Q: What surface does the binder cover on this target, the actinomycete Coenzyme PQQ synthesis protein D (PqqD)?

A: It covers a largely helical face, rich in acidic side chains, and the edge of a nearby strand. The structures and binding outcomes described here are all computed, and none is measured.

Q: The target sequence is: MRVHASPGVSAAILADGSLVLTSELTGSNYQYSSVNAAMWIALRQHGGDCDAAANMLAVVWGADPVNARADMEMWAEELCDAGLVHIGC

The starting antibody Fv, with heavy chain (HC) and light chain (LC) each numbered sequentially, is: VH: EVQLLESGGGLEQPGGSLRLSCVVSGFTLNEYLMNWVRQAPGKGLEWVAIILRRGSSTYHADSVKGRFTISRDDSKNTLFLQMNNLRAEDTAVYYCTTFSHSIFRPFTNFWGQGTLVTVSS VL: DIVMTQSPLSLPVSPGEPASISCRSTQSLLYSDGDSLDWYLQKPGQSPQLLIYLGSSRYSGVPDRFSGSGSGTYFTLKISRVEAEDFGVYYCVQSFSVPPTFGQGTKLEIK

This is the structural model for those sequences.
């Protein structure tokens, strides 16, 4: 799964480590935990490749990479439902 | 009217196999995350497996990983659970469900009636 | 895995009385504007039915005598006046992280 931000979506990391995604098209503002912030950063660092991003996060967290990928992919589908990302191959 | 109907449960020996089916009407399978959740007799609920809406990714609980496989046939609007190398601890009622945590769509939650799997020698 | 701990495990009440059930998680479930915490009721001989999602949102058709509150690691389901149809086993469940995990259940039973 490859995940790319939709046009007009911006991201900010707050002082508490949380992630804010803003859609300029809808004016909507979404705040996520520091876990999602780490997922977003990892996706950016790996060109939207969920496998590569999840493997990196699993090493950093000392977690099962399969579970980390599941979490990332389900979050990405949720962001896609909100129009914040596009999911491609 | 939405309906989820599980079938394929029954009595099996340890090491045996079963294939559960969940026939869905009232929506198409690719509209929701589809799950199997089980409940051992007199016990609580345990998540078993999920298949993502876009059909490419599946995930399984550690207790069933390598033995159970979730799948679907969109042309028949049917969800499956292939259960191999069955163990006594797999004895449970198995539910198919749209168990979902999407916050961006109207939350929908449908459960089947369940199908009983009994694994004993 | 995130462990969900419910209290009490058995709650005898008379119809018309209030009831309160708590659920604690081993890590924060805070997600966007809500928490990835749901409440289910399983009536005798039935499949589970959703009552509350995202910590405090009532599912369609759920009476307003049911309310969910809490955030982070501690959550409460309240029934302002228990009715005959409310008896059964209540579960909290987190869907914040794979694997989704359920509390042990709280049996709401006639006093």
């Amino acid at each position: 799964m490859r995940v790319h931000a939709s046009p007009g979506v911006s991201a900010a990391i707050l002082a508490d480590g949380s992630l804010v995604l803003t859609s300029e098209l809808t004016g909507s503002n979404y705040q996520y935990s520091s876990v999602n912030a780490a997922m977003w950063i990892a996706l950016r660092q790996h060109g939207g490749d969920c496998d590569a991003a999840a493997n990196m996060l699993a090493v950093v967290w000392g977690a099962d990479p399969v579970n980390a990928r599941a979490d990332m992919e389900m979050w990405a589908e949720e962001l896609c439902d909100a129009g914040l990302v596009h999911i491609g191959c | 009217e939405v309906q989820l109907l599980e079938s394929g449960g029954g009595l099996e020996q340890p090491g045996g196999s079963l294939r559960l089916s969940c026939v869905v009407s009232g929506f198409t399978l690719n509209e929701y995350l589809m799950n199997w959740v089980r409940q051992a007799p007199g016990k609580g609920l345990e998540w078993v497996a999920i298949i993502l809406r876009r059909g490419s990714s599946t995930y399984h609980a550690d207790s069933v990983k390598g033995r159970f496989t979730i799948s679907r046939d969109d042309s028949k609007n049917t969800l499956f659970l292939q259960m191999n190398n069955l163990r006594a601890e797999d004895t449970a009622v198995y539910y198919c469900t749209t168990f979902s945590h999407s916050i961006f769509r109207p939350f929908t939650n449908f459960w089947g009636q369940g199908t009983l799997v009994t694994v004993s020698s | 895995d995130i462990v969900m701990t419910q209290s009490p495990l058995s709650l005898p009440v008379s119809p018309g009385e209030p009831a309160s059930i708590s659920c604690r998680s081993t890590q924060s479930l805070l997600y966007s504007d809500g928490d990835s915490l749901d409440w289910y009721l399983q009536k005798p001989g039935q499949s589970p039915q959703l009552l509350i999602y995202l910590g405090s949102s009532r599912y369609s058709g759920v009476p307003d005598r049911f309310s969910g509150s809490g955030s982070g690691t501690y959550f409460t389901l309240k029934i302002s006046r228990v009715e005959a149809e409310d008896f059964g086993v209540y579960y909290c469940v987190q869907s914040f992280s794979v694997p989704p995990t359920f509390g042990q259940g709280t049996k709401l039973e006639i006093k």

What does LC Ser97→Asn in CDR-L3 do?

A: Predicted affinity falls sharply. Ser97 hydrogen-bonds to target Asp71, and the longer amide may not fit there, though the candidate has no reliable pose to show it. The starting design remains the template, the best so far, on which each candidate is built.

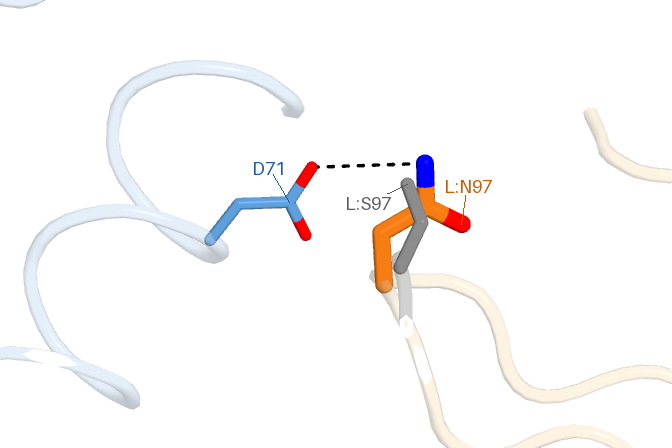
LC Ser97→Asn beside target Asp71, with the old side chain gray, the new one orange and target residues blue. Here and below, any dashes link polar atoms that lie close in one sampled model; some don't hold up in repeat predictions, and the text doesn't count them.

Q: What about HC Tyr59→Trp in CDR-H2 with LC Ser97→Lys?

A: The pair is predicted to be very harmful. Tyr59 lies against target Val66, Arg69 and Ala70 and hydrogen-bonds to Glu73. Trp lacks its hydroxyl, while Lys is much longer than Ser97. With no dependable pose, neither replacement can be singled out.

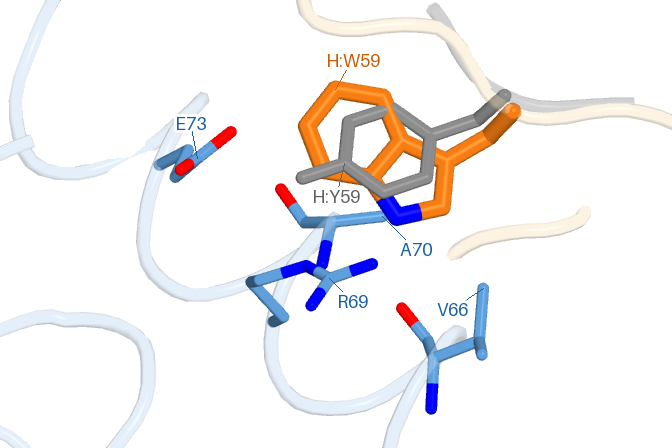
HC Tyr59→Trp, laid onto the earlier pose, with target Val66, Arg69, Ala70 and Glu73.

Q: And HC Tyr59→Glu with HC Phe104→Leu in CDR-H3?

A: This candidate ranks far lower and cannot be placed with confidence. Glu would bring negative charge near target Glu73, and Leu removes the ring that rests on target Tyr30, Glu78, Asp81 and Ala82. Either could be responsible.

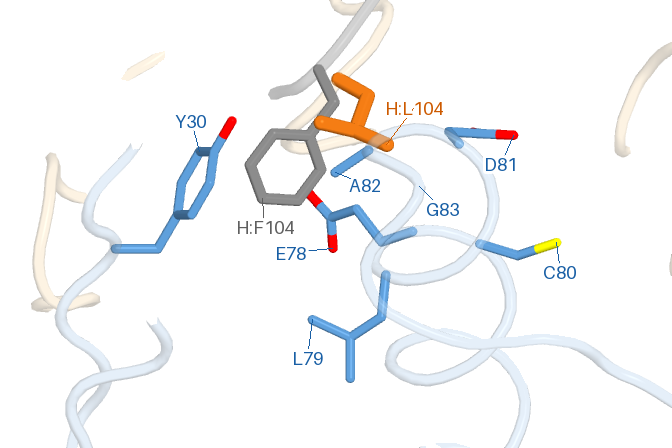
HC Phe104→Leu, laid onto the earlier pose, with target residues including Tyr30, Glu78, Asp81 and Ala82.

Q: How does HC Leu33→Trp in CDR-H1 fare?

A: The modelled interaction gets much stronger. Leu only grazes target Glu77, whereas Trp lies against Met74 and Glu78 and hydrogen-bonds to Glu77. The indole seems to fill spare room while offering an NH to an acidic neighbour.

Elsewhere, HC Arg53 gains a hydrogen bond to the Glu77 backbone, HC Lys65 loses its salt bridge to target Asp64, and LC Tyr31 leaves target Tyr32. This candidate becomes the template.

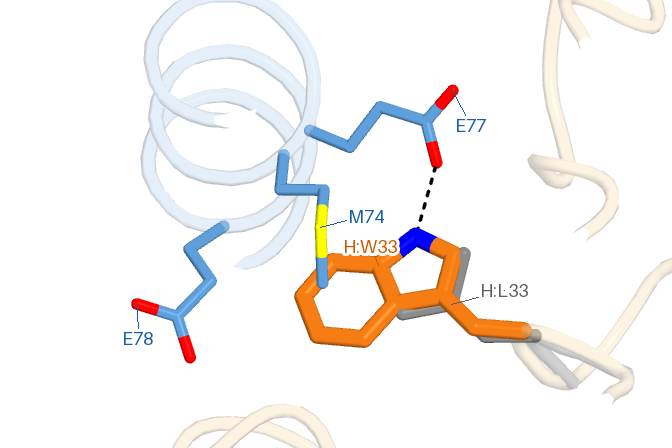
HC Leu33→Trp with target Met74, Glu77 and Glu78.

Q: What comes of HC Arg53→Tyr in CDR-H2 with LC Ser32→Gln in CDR-L1?

A: Predicted affinity drops steeply. Arg53 forms salt bridges with target Glu77 and Asp81, which Tyr cannot do, and Gln adds bulk where Ser32 meets target Tyr32. The lost charge is a plausible cause, but the pose is uncertain and the replacements come together.

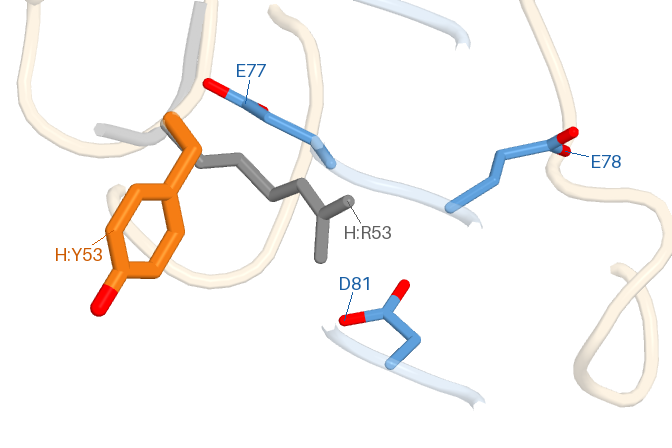
HC Arg53→Tyr, laid onto the earlier pose, with target Glu77, Glu78 and Asp81.

Q: And HC Leu52→Tyr in CDR-H2 with LC Leu30→Tyr in CDR-L1?

A: Together they rank far below the template. Leu52 nestles against target Glu73 and Met74, while Leu30 just brushes target Ser33. A larger ring could crowd either site, but no trustworthy pose emerges to tell which.

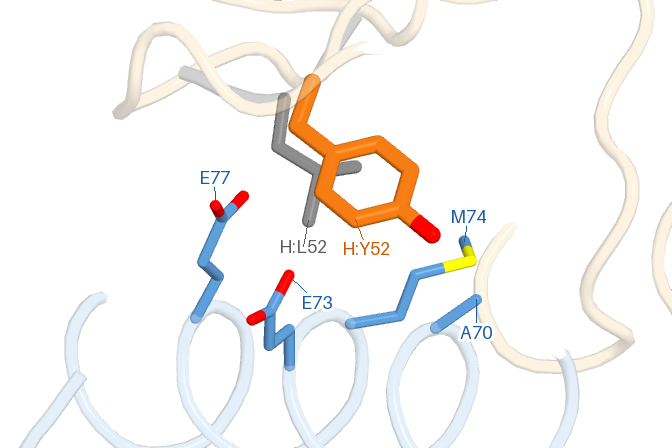
HC Leu52→Tyr with target Ala70, Glu73, Met74 and Glu77.

Q: What happens with HC Trp33→Phe?

A: The modelled interaction gets weaker. Phe touches target Met74 and Glu77, but the hydrogen bond to Glu77 and the contact with Glu78 are gone. Since Leu and Phe both trail Trp, the indole's size and its NH probably matter. Trp stays.

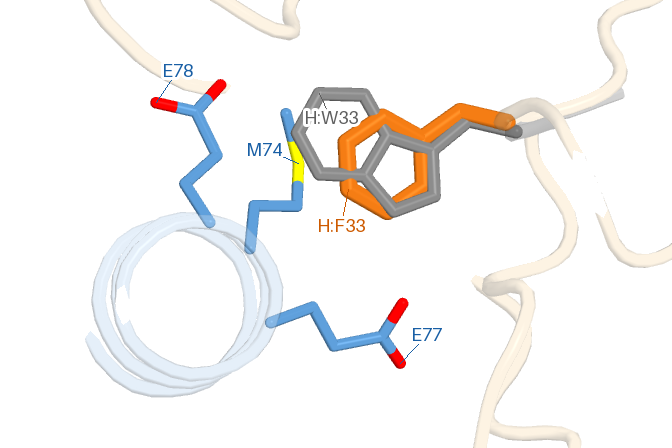
HC Trp33→Phe with target Met74, Glu77 and Glu78.

Q: What about HC Arg53→Gln?

A: It is predicted to be very harmful. Gln still touches target Glu77, keeps the hydrogen bond made through its own backbone, and hydrogen-bonds to Asp81. The salt bridges disappear, however, along with the bond to the Glu77 backbone. A neutral polar group appears to be a poor substitute for positive charge here.

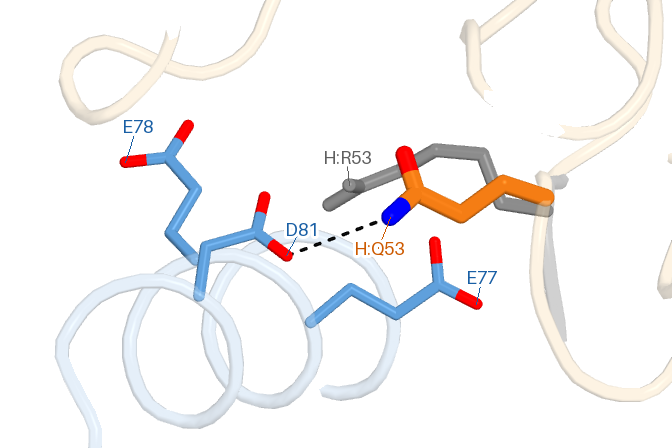
HC Arg53→Gln with target Glu77, Glu78 and Asp81.

Q: And LC Tyr31→Val in CDR-L1?

A: That is predicted to be harmless, with no clear gain either. Tyr lies against target Trp75 and Glu78 and hydrogen-bonds to Glu78, while Val makes no lasting contact. The contacts do not explain why this costs so little. The template keeps Tyr.

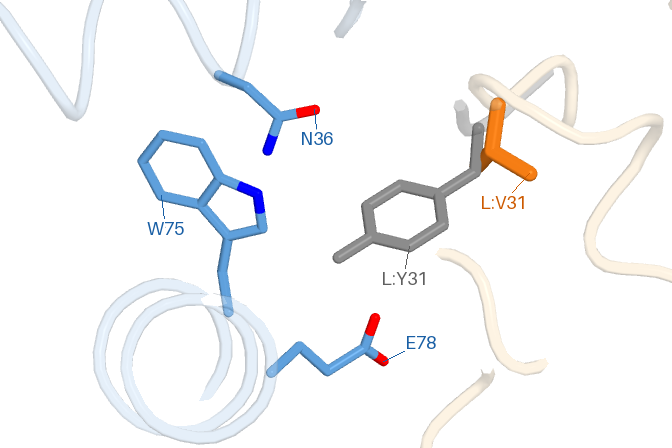
LC Tyr31→Val with target Asn36, Trp75 and Glu78.

Q: How does HC Tyr59→Met do alongside HC Ser102→Asn in CDR-H3?

A: The candidate ranks much lower, and its placement is unreliable. Met gives up the ring and the hydrogen bond to target Glu73, and Asn enlarges a residue that touches Glu78. Every candidate lacking Tyr59 fares badly, which suggests it matters, but each carries another replacement too.

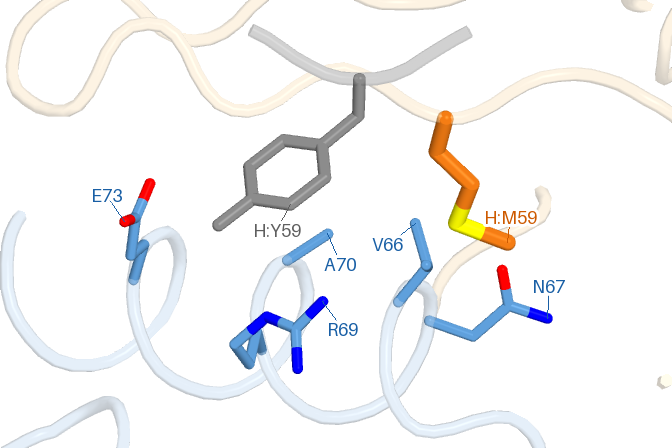
HC Tyr59→Met with target Val66, Asn67, Arg69, Ala70 and Glu73.

Q: What does LC Val98→Lys in CDR-L3 do?

A: Predicted affinity falls a long way. Val sits against target Ala70, and its backbone hydrogen-bonds to Asp71. No convincing pose is found with Lys, perhaps because a long, charged chain suits this close nonpolar contact poorly, even with an acid nearby.

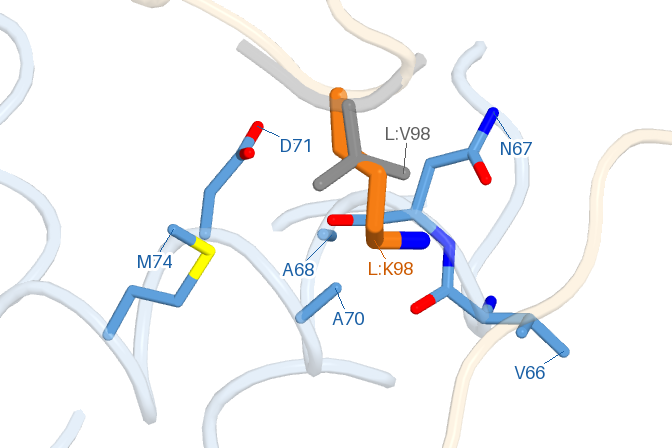
LC Val98→Lys, laid onto the earlier pose, with target residues including Ala70, Asp71 and Met74.

Q: And HC Ser57→Leu in CDR-H2?

A: The modelled interaction becomes far weaker. Ser hydrogen-bonds to target Glu73, and Leu would put nonpolar bulk beside that carboxylate with no hydroxyl to offer. This is only an inference, since the candidate lacks a credible pose.

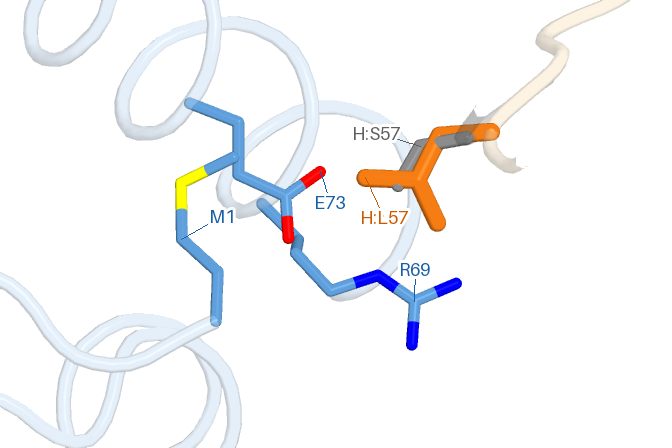
HC Ser57→Leu with target Met1, Arg69 and Glu73.

Q: What about HC Arg53→Thr?

A: It ranks lower. Thr makes just a hydrogen bond to target Glu77, without the salt bridges to Glu77 and Asp81, again suggesting a need for positive charge. The contacts leave unexplained why Thr costs less than Gln. Arg stays.

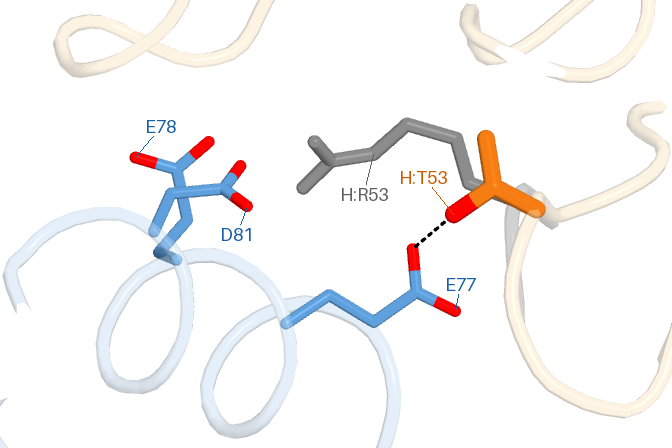
HC Arg53→Thr with target Glu77, Glu78 and Asp81.

Q: How does HC Gly55→Arg in CDR-H2 fare?

A: Predicted affinity rises. Gly has no persistent contact, whereas Arg reaches target Met1 and forms a salt bridge with Glu73. The gain plausibly comes from bringing a long cation to an acid from a previously idle position.

LC Phe96 also picks up target Val35, and LC Val98 picks up Asn67, while HC Arg53 loses its bond to the Glu77 backbone. This is the new template, with Trp33 and Arg55.

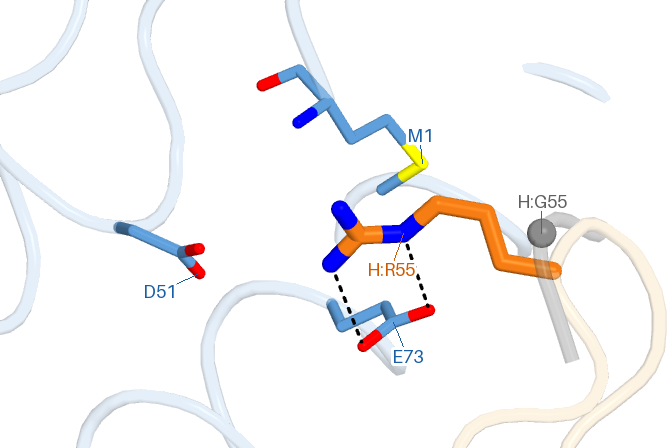
HC Gly55→Arg with target Met1, Asp51 and Glu73.

Q: And HC Ile103→Met in CDR-H3?

A: The modelled interaction is essentially unchanged. Ile skims target Glu78 and Met rests against it more fully, but extra nonpolar contact with an acid seems to add little. The template keeps Ile.

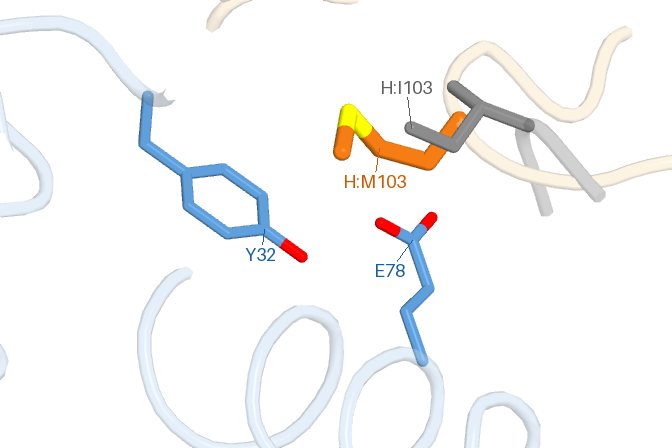
HC Ile103→Met with target Tyr32 and Glu78.

Q: What comes of HC Arg54→Ile in CDR-H2 with HC Ser102→Lys?

A: The pair is predicted to be helpful. Like Arg, Ile touches target Glu77 and Ile87 and hydrogen-bonds to Glu77 through its backbone, though it loses Cys80. Arg54 has no salt bridge to give up, so a nonpolar residue may suit this spot. Lys102 has less contact with target Glu78 than Ser does, but its charge may complement the acidic face.

HC Arg53 also stops packing against Glu77, and LC Tyr31 leaves target Trp75. Neither replacement can be credited alone, and both are carried forward.

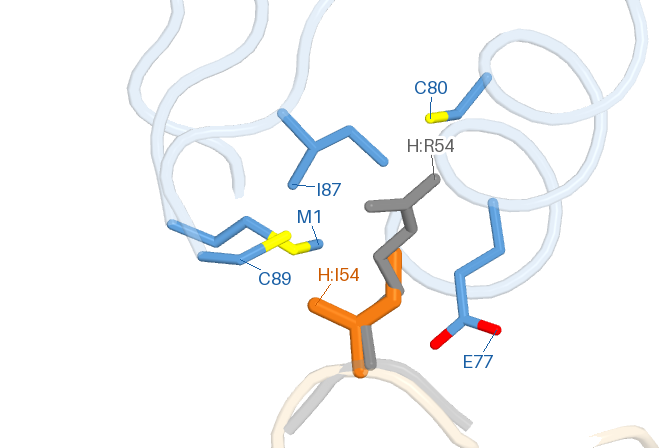
HC Arg54→Ile with target Met1, Glu77, Cys80, Ile87 and Cys89.

Q: Which design is best overall?

A: The one with HC Leu33→Trp, Arg54→Ile, Gly55→Arg and Ser102→Lys, and an unchanged LC. It ranks far above the start and has a confidently predicted interface, in which HC Arg55 also forms a salt bridge with target Asp51.

Its sequence is: VH: EVQLLESGGGLEQPGGSLRLSCVVSGFTLNEYWMNWVRQAPGKGLEWVAIILRIRSSTYHADSVKGRFTISRDDSKNTLFLQMNNLRAEDTAVYYCTTFSHKIFRPFTNFWGQGTLVTVSS VL: DIVMTQSPLSLPVSPGEPASISCRSTQSLLYSDGDSLDWYLQKPGQSPQLLIYLGSSRYSGVPDRFSGSGSGTYFTLKISRVEAEDFGVYYCVQSFSVPPTFGQGTKLEIK

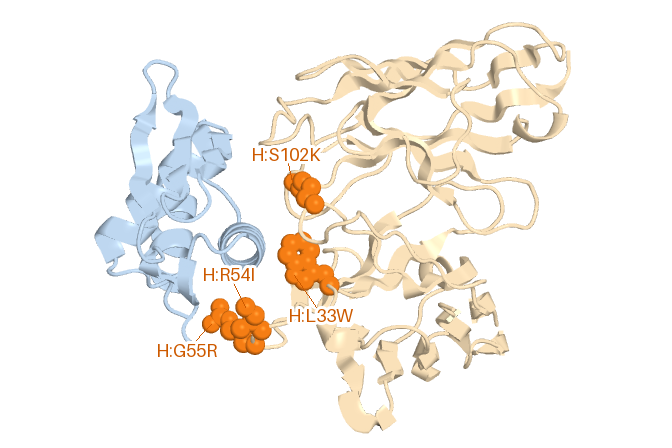
The final complex, with the target pale blue, the binder pale orange and side chains that differ from the start as orange spheres.

Q: What does this target want from a binder?

A: The predictions favor positive charge and hydrogen-bond donors facing its acids, with nonpolar contact around target Met74. That means Arg at HC 53 for Glu77 and Asp81, Arg at HC 55 for Glu73 and Asp51, and Trp at HC 33 for Met74 and Glu77. Small residues are favored at close contacts: Ser at HC 57 by Glu73, and Ser at LC 97 and Val at LC 98 near Asp71.

HC Leu52 and Tyr59 look worth keeping, and HC Ile54 and Lys102 are favored as a pair, though all that evidence comes from combined replacements. LC 31 and HC 103 tolerate the alternatives tried.

The predictions argue against neutralizing HC 53, shrinking HC 33, or putting bulkier side chains at HC 57, LC 97 or LC 98. Even on this acidic face, added positive charge appears to help only where there is room for it.